The target was molybdenum cofactor biosynthesis protein MoaB from an archaeon of the TACK group, and the sequence used may represent a single domain of it. The site was a largely hydrophobic surface of helices and an adjoining strand, with charged residues at its margins. The binder was a nanobody. All structures and binding effects described here were computed, and none was measured in a laboratory.

Target sequence: MPHETPNVEPVFAVLVTSDSRFEALLEGARYEDESGKLAREALGEAGFRVLGPVLLPNDELTIMGVASYIAERGLANSILIVGGTGASPRDVSSDAVEEMCDRLLPGFGEAFRALTREEDVAKSVLTRATAGTLGDAVIFAVPGNPSAVELAVKRIIAPVIRHLLGELNR

Starting nanobody: QVQLVESGGGLVQVGGSLRLSCVVSGSVSILIIMGWYRQAPGKRREMVADIIIDDLIDYAGSVKGRFTISRDNAKKTSYLQMNNVKPEDTGVYYCRLFNRGEYWGQGTQVTVSS

Modelled complex:
Amino acid sequence: MPHETPNVEPVFAVLVTSDSRFEALLEGARYEDESGKLAREALGEAGFRVLGPVLLPNDELTIMGVASYIAERGLANSILIVGGTGASPRDVSSDAVEEMCDRLLPGFGEAFRALTREEDVAKSVLTRATAGTLGDAVIFAVPGNPSAVELAVKRIIAPVIRHLLGELNR
Amino acid sequence: QVQLVESGGGLVQVGGSLRLSCVVSGSVSILIIMGWYRQAPGKRREMVADIIIDDLIDYAGSVKGRFTISRDNAKKTSYLQMNNVKPEDTGVYYCRLFNRGEYWGQGTQVTVSS
């Protein structure tokens, strides 16, 4: 019998970063969250259990604190951060992933940018989409627009996540 | 600068109920992760319940179904409703806040008697 990696069932938590929607949440106002809804739907369609979305401000320490808590407590073993991957100083999700993770997975960002390049070279150059590992959890940061979320989930994350989680649990 | 003050502790009979409150003061605009932890004599401090914003709640297995954490952001307050208490629930209960850093209260004693 060939050796196999451990079979680890993915459980996703979706974190959405938006200052304007976070302020609306604080005030009890309604808001639209197309990308968070799409992320939940795309992951669910791929057969994964999904928690969230959880709405957060564009604050690096807040993002790191929530993501690391979820991973350390084992609430989810896969975290998808939607938004905050651009070149603006206010885009801090990629920085949070880079700061908190034990190891980065540069192949994720490379694959994402390669697929994005097929449609728009400028978007590919400007995005800092990234992924890394923290203990036995995987953390992804992707752009906040719906098409980027769909691309990341369906073309990259879903095909690889079970194997990746298995490797972290060897 | 940020202070957490617990209240509501005391003596409660086995099977009874108790409500703990934690008021946060100082320069904090929102409570990102509010939690309750407890420590019995001679044991390590353990998580009882945490709430992330209003979306994700995590309970220790030993209290799930009996305890409820909630929050009121307008009052900067977290609550722990303890129902059907057991002797093993005895300990000092600490409020925890994560908001760009970690803050702890001084603790409130809960003693469960038969």

Residues are numbered sequentially along each chain, without an antibody numbering scheme. In the starting model, the nanobody's CDR1 reached target F22, L26, T62 and Y69. CDR2 lay across target F22, V54, V66, Y69 and I70, with its D50 hydrogen-bonded to Y69 and its D58 forming a salt bridge with target R73. CDR3 met target D59, L61 and G65. Each trial made one swap in the nanobody and was compared with the reference, the best design up to that point.

## Trial 1: F98W

The CDR3 swap F98W was predicted to boost binding. Phenylalanine had rested against target G65, and tryptophan kept this contact while extending to T62 on the same helix. Glycine has no side chain and leaves room on a helix surface, which the broader indole ring probably covered more fully. This variant became the reference.

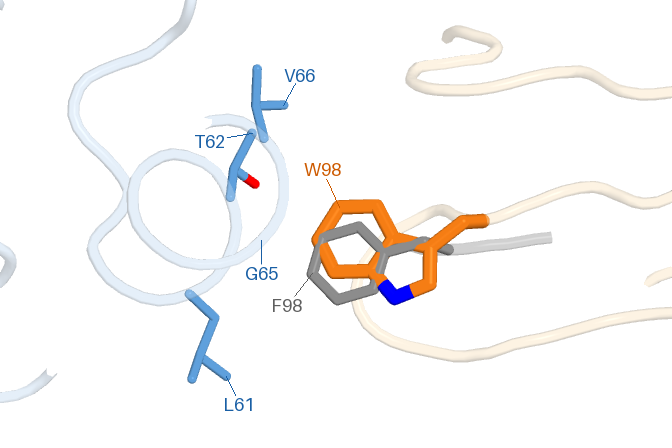
F98W beside target L61, T62, G65 and V66, with the old side chain in gray, the new one in orange and target residues in blue. These views use one predicted model apiece and draw its polar contacts as dashes; the discussion ignores those that don't recur across predictions.

## Trial 2: D55E

In CDR2, D55E left predicted binding essentially unchanged. Both side chains lay against V54 on the target strand. The extra methylene preserved the negative charge and found no new partner, and the reference kept D55.

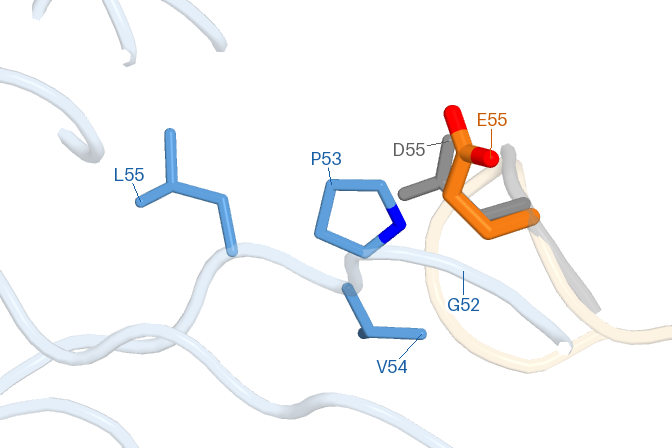
D55E near target G52, P53, V54 and L55.

## Trial 3: L56Y

L56Y, also in CDR2, was predicted to diminish binding greatly. In the reference, leucine nestled among target L51, V54 and I70. Tyrosine retained L51 and reached L75 but lost V54 and I70. Elsewhere, nanobody D58 lost a hydrogen bond to target Y69, and nanobody R100 no longer packed against target D59. The long, rigid ring apparently could not fit where leucine had, and the swap was discarded.

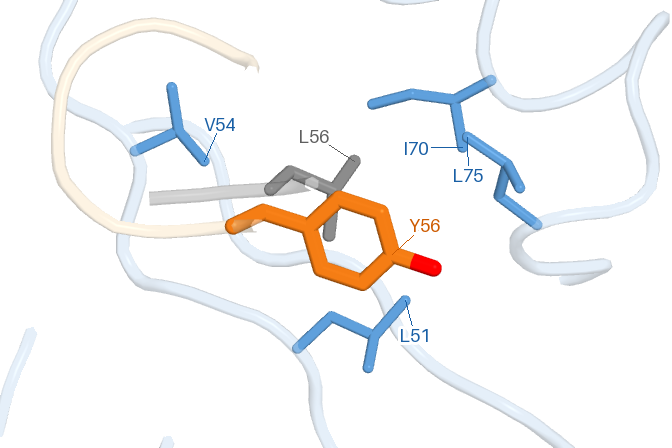
L56Y among target L51, V54, I70 and L75.

## Trial 4: I53M

A boost in binding was predicted for the CDR2 swap I53M. Isoleucine had touched target F22 and V54, whereas methionine in this model touched only V54, so the contacts did not explain the gain. An unbranched, flexible side chain may have settled more easily against the strand. M53 joined W98 in the reference.

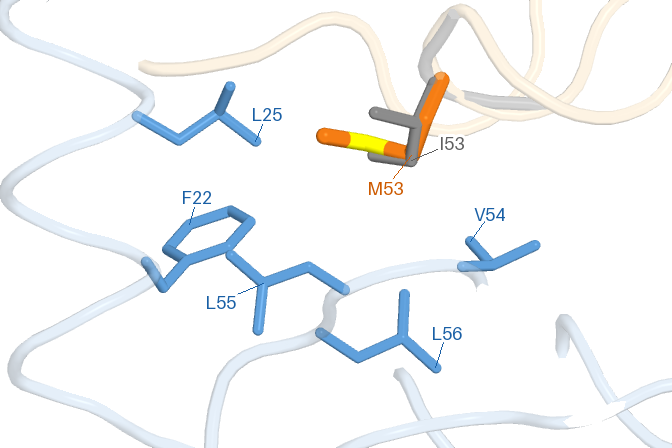
I53M with target F22, L25, V54, L55 and L56.

## Trial 5: D55E

Repeated next to the new M53, D55E again made no appreciable difference to predicted binding. Glutamate simply took over aspartate's contact with target V54, and the reference stayed as it was.

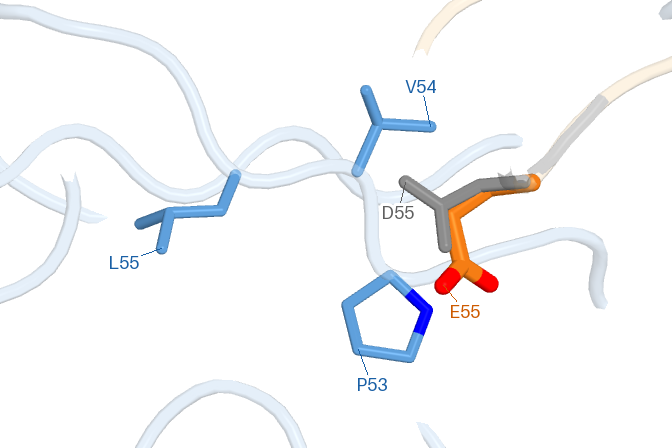
D55E alongside target P53, V54 and L55.

## Trial 6: W98V

Shrinking the CDR3 residue through W98V was predicted to diminish binding. Tryptophan had covered target T62 and G65, but valine made no persistent contact, and nanobody R100 lost its packing against target D59. Nanobody I32, I33 and M47 gained contacts with target F22, V66 and R73, respectively, without making up the loss. Taken with the phenylalanine result, this suggested that position 98 needed a large side chain to reach the helix. W98 was retained.

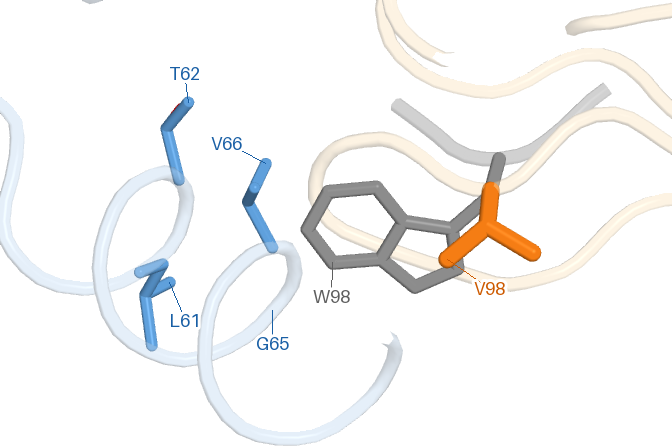
W98V opposite target L61, T62, G65 and V66.

## Trial 7: L56D

With L56D in CDR2, binding was predicted to diminish sharply. Aspartate held none of leucine's contacts with target L51, V54 and I70, probably because a short, charged group is costly to strip of water beside hydrocarbon side chains.

The rest of the interface changed too. Nanobody I52, W98 and R100 lost packing against target Y69, T62 and D59, respectively. Nanobody I33 and I57 picked up target V66 and L75, and nanobody R96 formed a hydrogen bond to Y69, but these additions did not compensate. The reference kept L56.

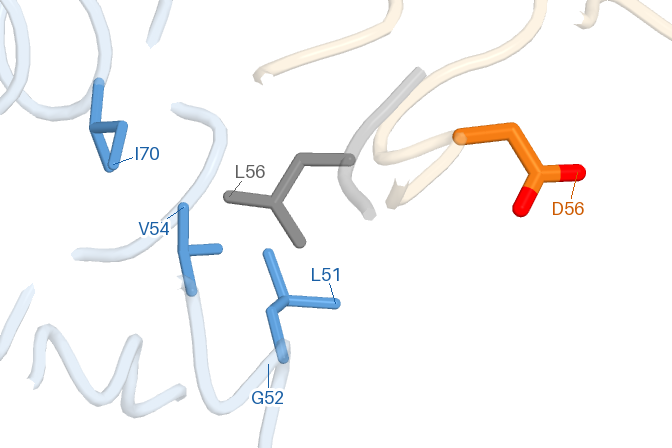
L56D facing target L51, G52, V54 and I70.

## Trial 8: I30A

The CDR1 swap I30A was predicted to boost binding. Alanine, although much smaller, still touched target F22 and L26, and nearby nanobody I32 gained a contact with F22. Removing bulk may have allowed the loop to sit closer to this helix. The swap was carried forward together with M53 and W98.

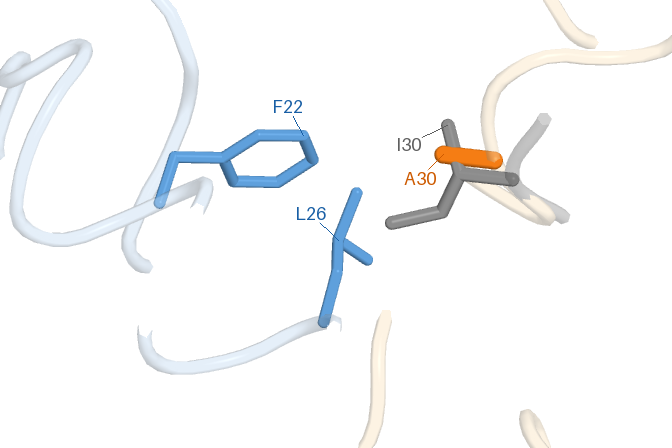
I30A against target F22 and L26.

## Trial 9: D55E

On the reference containing A30, D55E was once more predicted to be about neutral. Target V54 remained the only partner of either residue, suggesting that the exact length of this acidic side chain mattered little. D55 stayed in place.

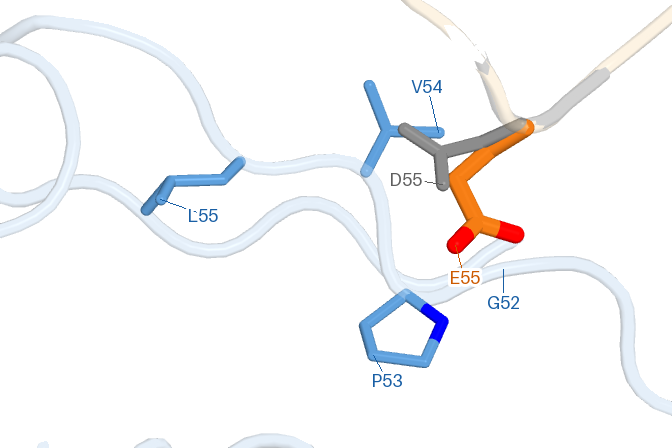
D55E next to target G52, P53, V54 and L55.

## Trial 10: I52K

I52K, in CDR2, was predicted to diminish binding severely. Isoleucine had fitted against V66, Y69 and I70 on the target helix. The lysine variant could not be placed on the target with confidence, so its contacts were unknown. A plausible cause was the introduction of a positive charge into a hydrophobic cluster with no acidic residue to pair with it. The swap was rejected.

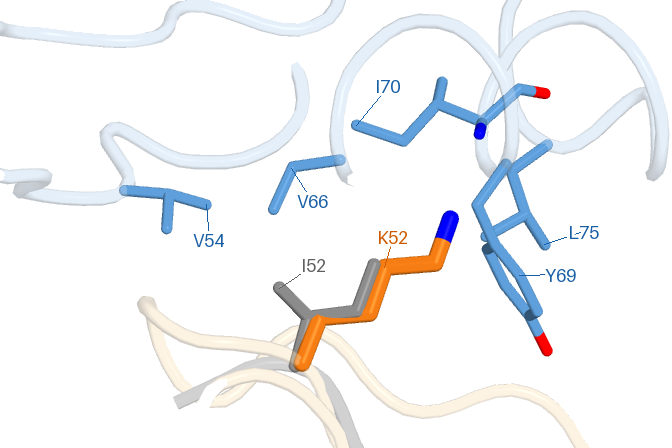
I52K, with the variant overlaid on the reference pose, near target V54, V66, Y69, I70 and L75.

## Trial 11: L56A

The prediction for L56A was diminished binding. Alanine made no lasting contact in place of leucine's with target L51, V54 and I70. The decline was milder than with aspartate or tyrosine, consistent with leaving the patch uncovered without also adding charge or excess bulk. Leucine was kept.

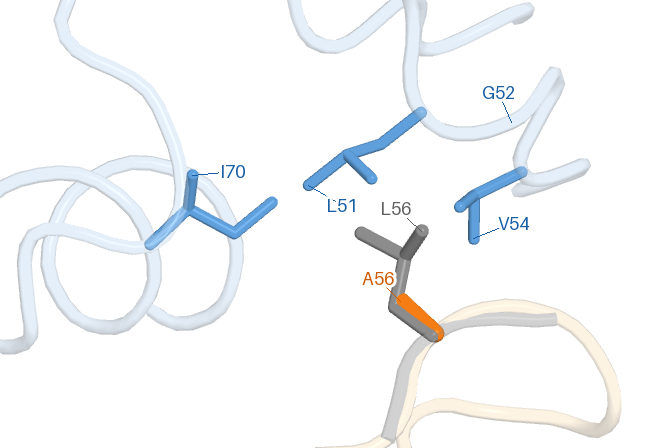
L56A with target L51, G52, V54 and I70.

## Trial 12: L56P

L56P was likewise predicted to diminish binding. Proline is nonpolar, but its ring folds back onto the backbone, and it did not steadily engage target L51, V54 or I70 as leucine had. Hydrophobic character evidently had to come with suitable reach and shape. The reference was unchanged.

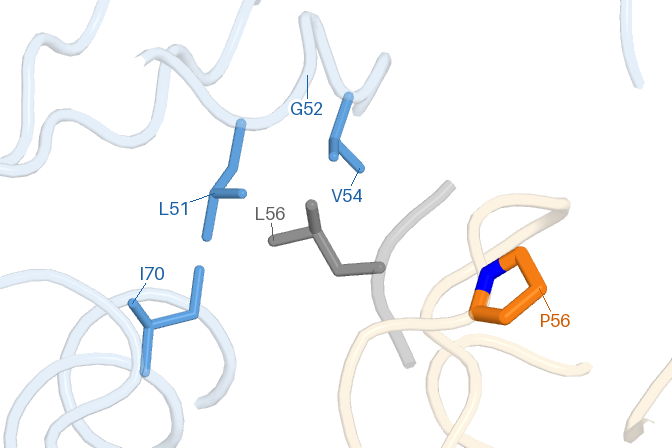
L56P beside target L51, G52, V54 and I70.

## Trial 13: R100K

In CDR3, R100K had little or no effect on predicted binding. Lysine reproduced arginine's salt bridge with target D59 and its packing against D59 and L61. Both residues carry a positive charge on a long aliphatic stem, which seemed sufficient here. R100 remained in the reference.

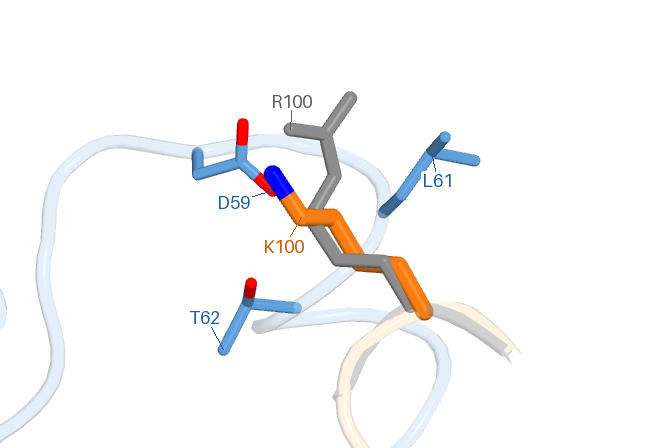
R100K near target D59, L61 and T62.

## Trial 14: I32P

Binding was predicted to diminish substantially with the CDR1 swap I32P. Isoleucine had spanned target F22 and T62, whereas proline touched only T62, and nanobody A30 lost target L26. Besides its shorter reach, proline restricts the backbone and may have reshaped the loop. The swap was not adopted.

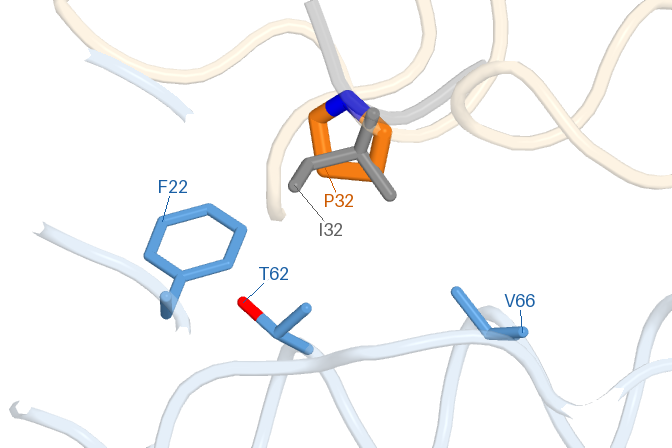
I32P with target F22, T62 and V66.

## Trial 15: I32Q

At the same position, I32Q was also predicted to diminish binding greatly. Glutamine stayed against target T62 and formed a hydrogen bond with it, but lost F22. New contacts from nanobody M47 to target R73 and from nanobody M53 to target L56 did not offset this. Since both proline and glutamine gave up F22, nonpolar packing against that ring appeared more valuable than a hydrogen bond to T62. I32 was retained.

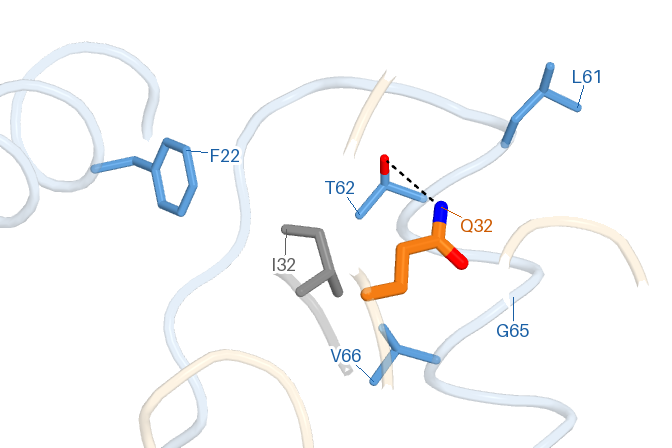
I32Q among target F22, L61, T62, G65 and V66.

## The resulting design

The best design combined I30A, I53M and F98W. It was predicted to bind far better than the starting nanobody, with a confidently modelled interface in which M53 touched both target F22 and V54.

Final nanobody: QVQLVESGGGLVQVGGSLRLSCVVSGSVSALIIMGWYRQAPGKRREMVADIIMDDLIDYAGSVKGRFTISRDNAKKTSYLQMNNVKPEDTGVYYCRLWNRGEYWGQGTQVTVSS

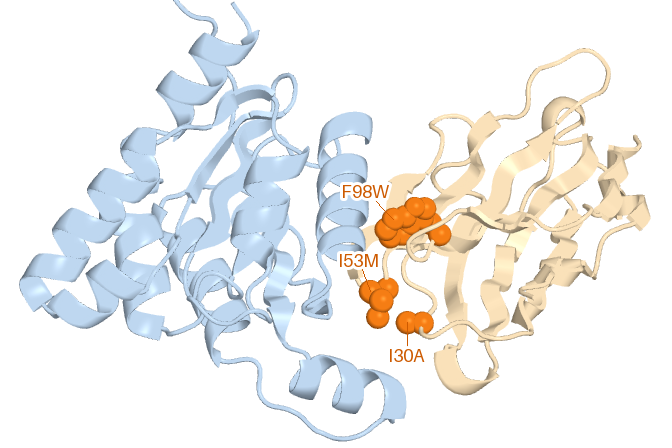
The whole final complex, with the target in pale blue, the nanobody in pale orange and side chains that differ from the start as orange spheres.

For this target, the predictions favored an interface carried by well-fitted nonpolar side chains: nanobody I52 against target V66, Y69 and I70, nanobody L56 against target L51, V54 and I70, and nanobody I32 between target F22 and T62. The preferred size depended on the location, with a large aromatic at nanobody position 98 over target T62 and G65, a small residue at 30 beside target F22 and L26, and a flexible methionine at 53.

Among the nanobody's charged positions, either acid served at 55, and either arginine or lysine at 100 opposite target D59. Nanobody D50 and D58 supplied polar contacts with target Y69 and R73, although neither was varied. The predictions argued against charge at 52 or 56, proline or glutamine at 32, a small side chain at 98, and anything much shorter or bulkier than leucine at 56.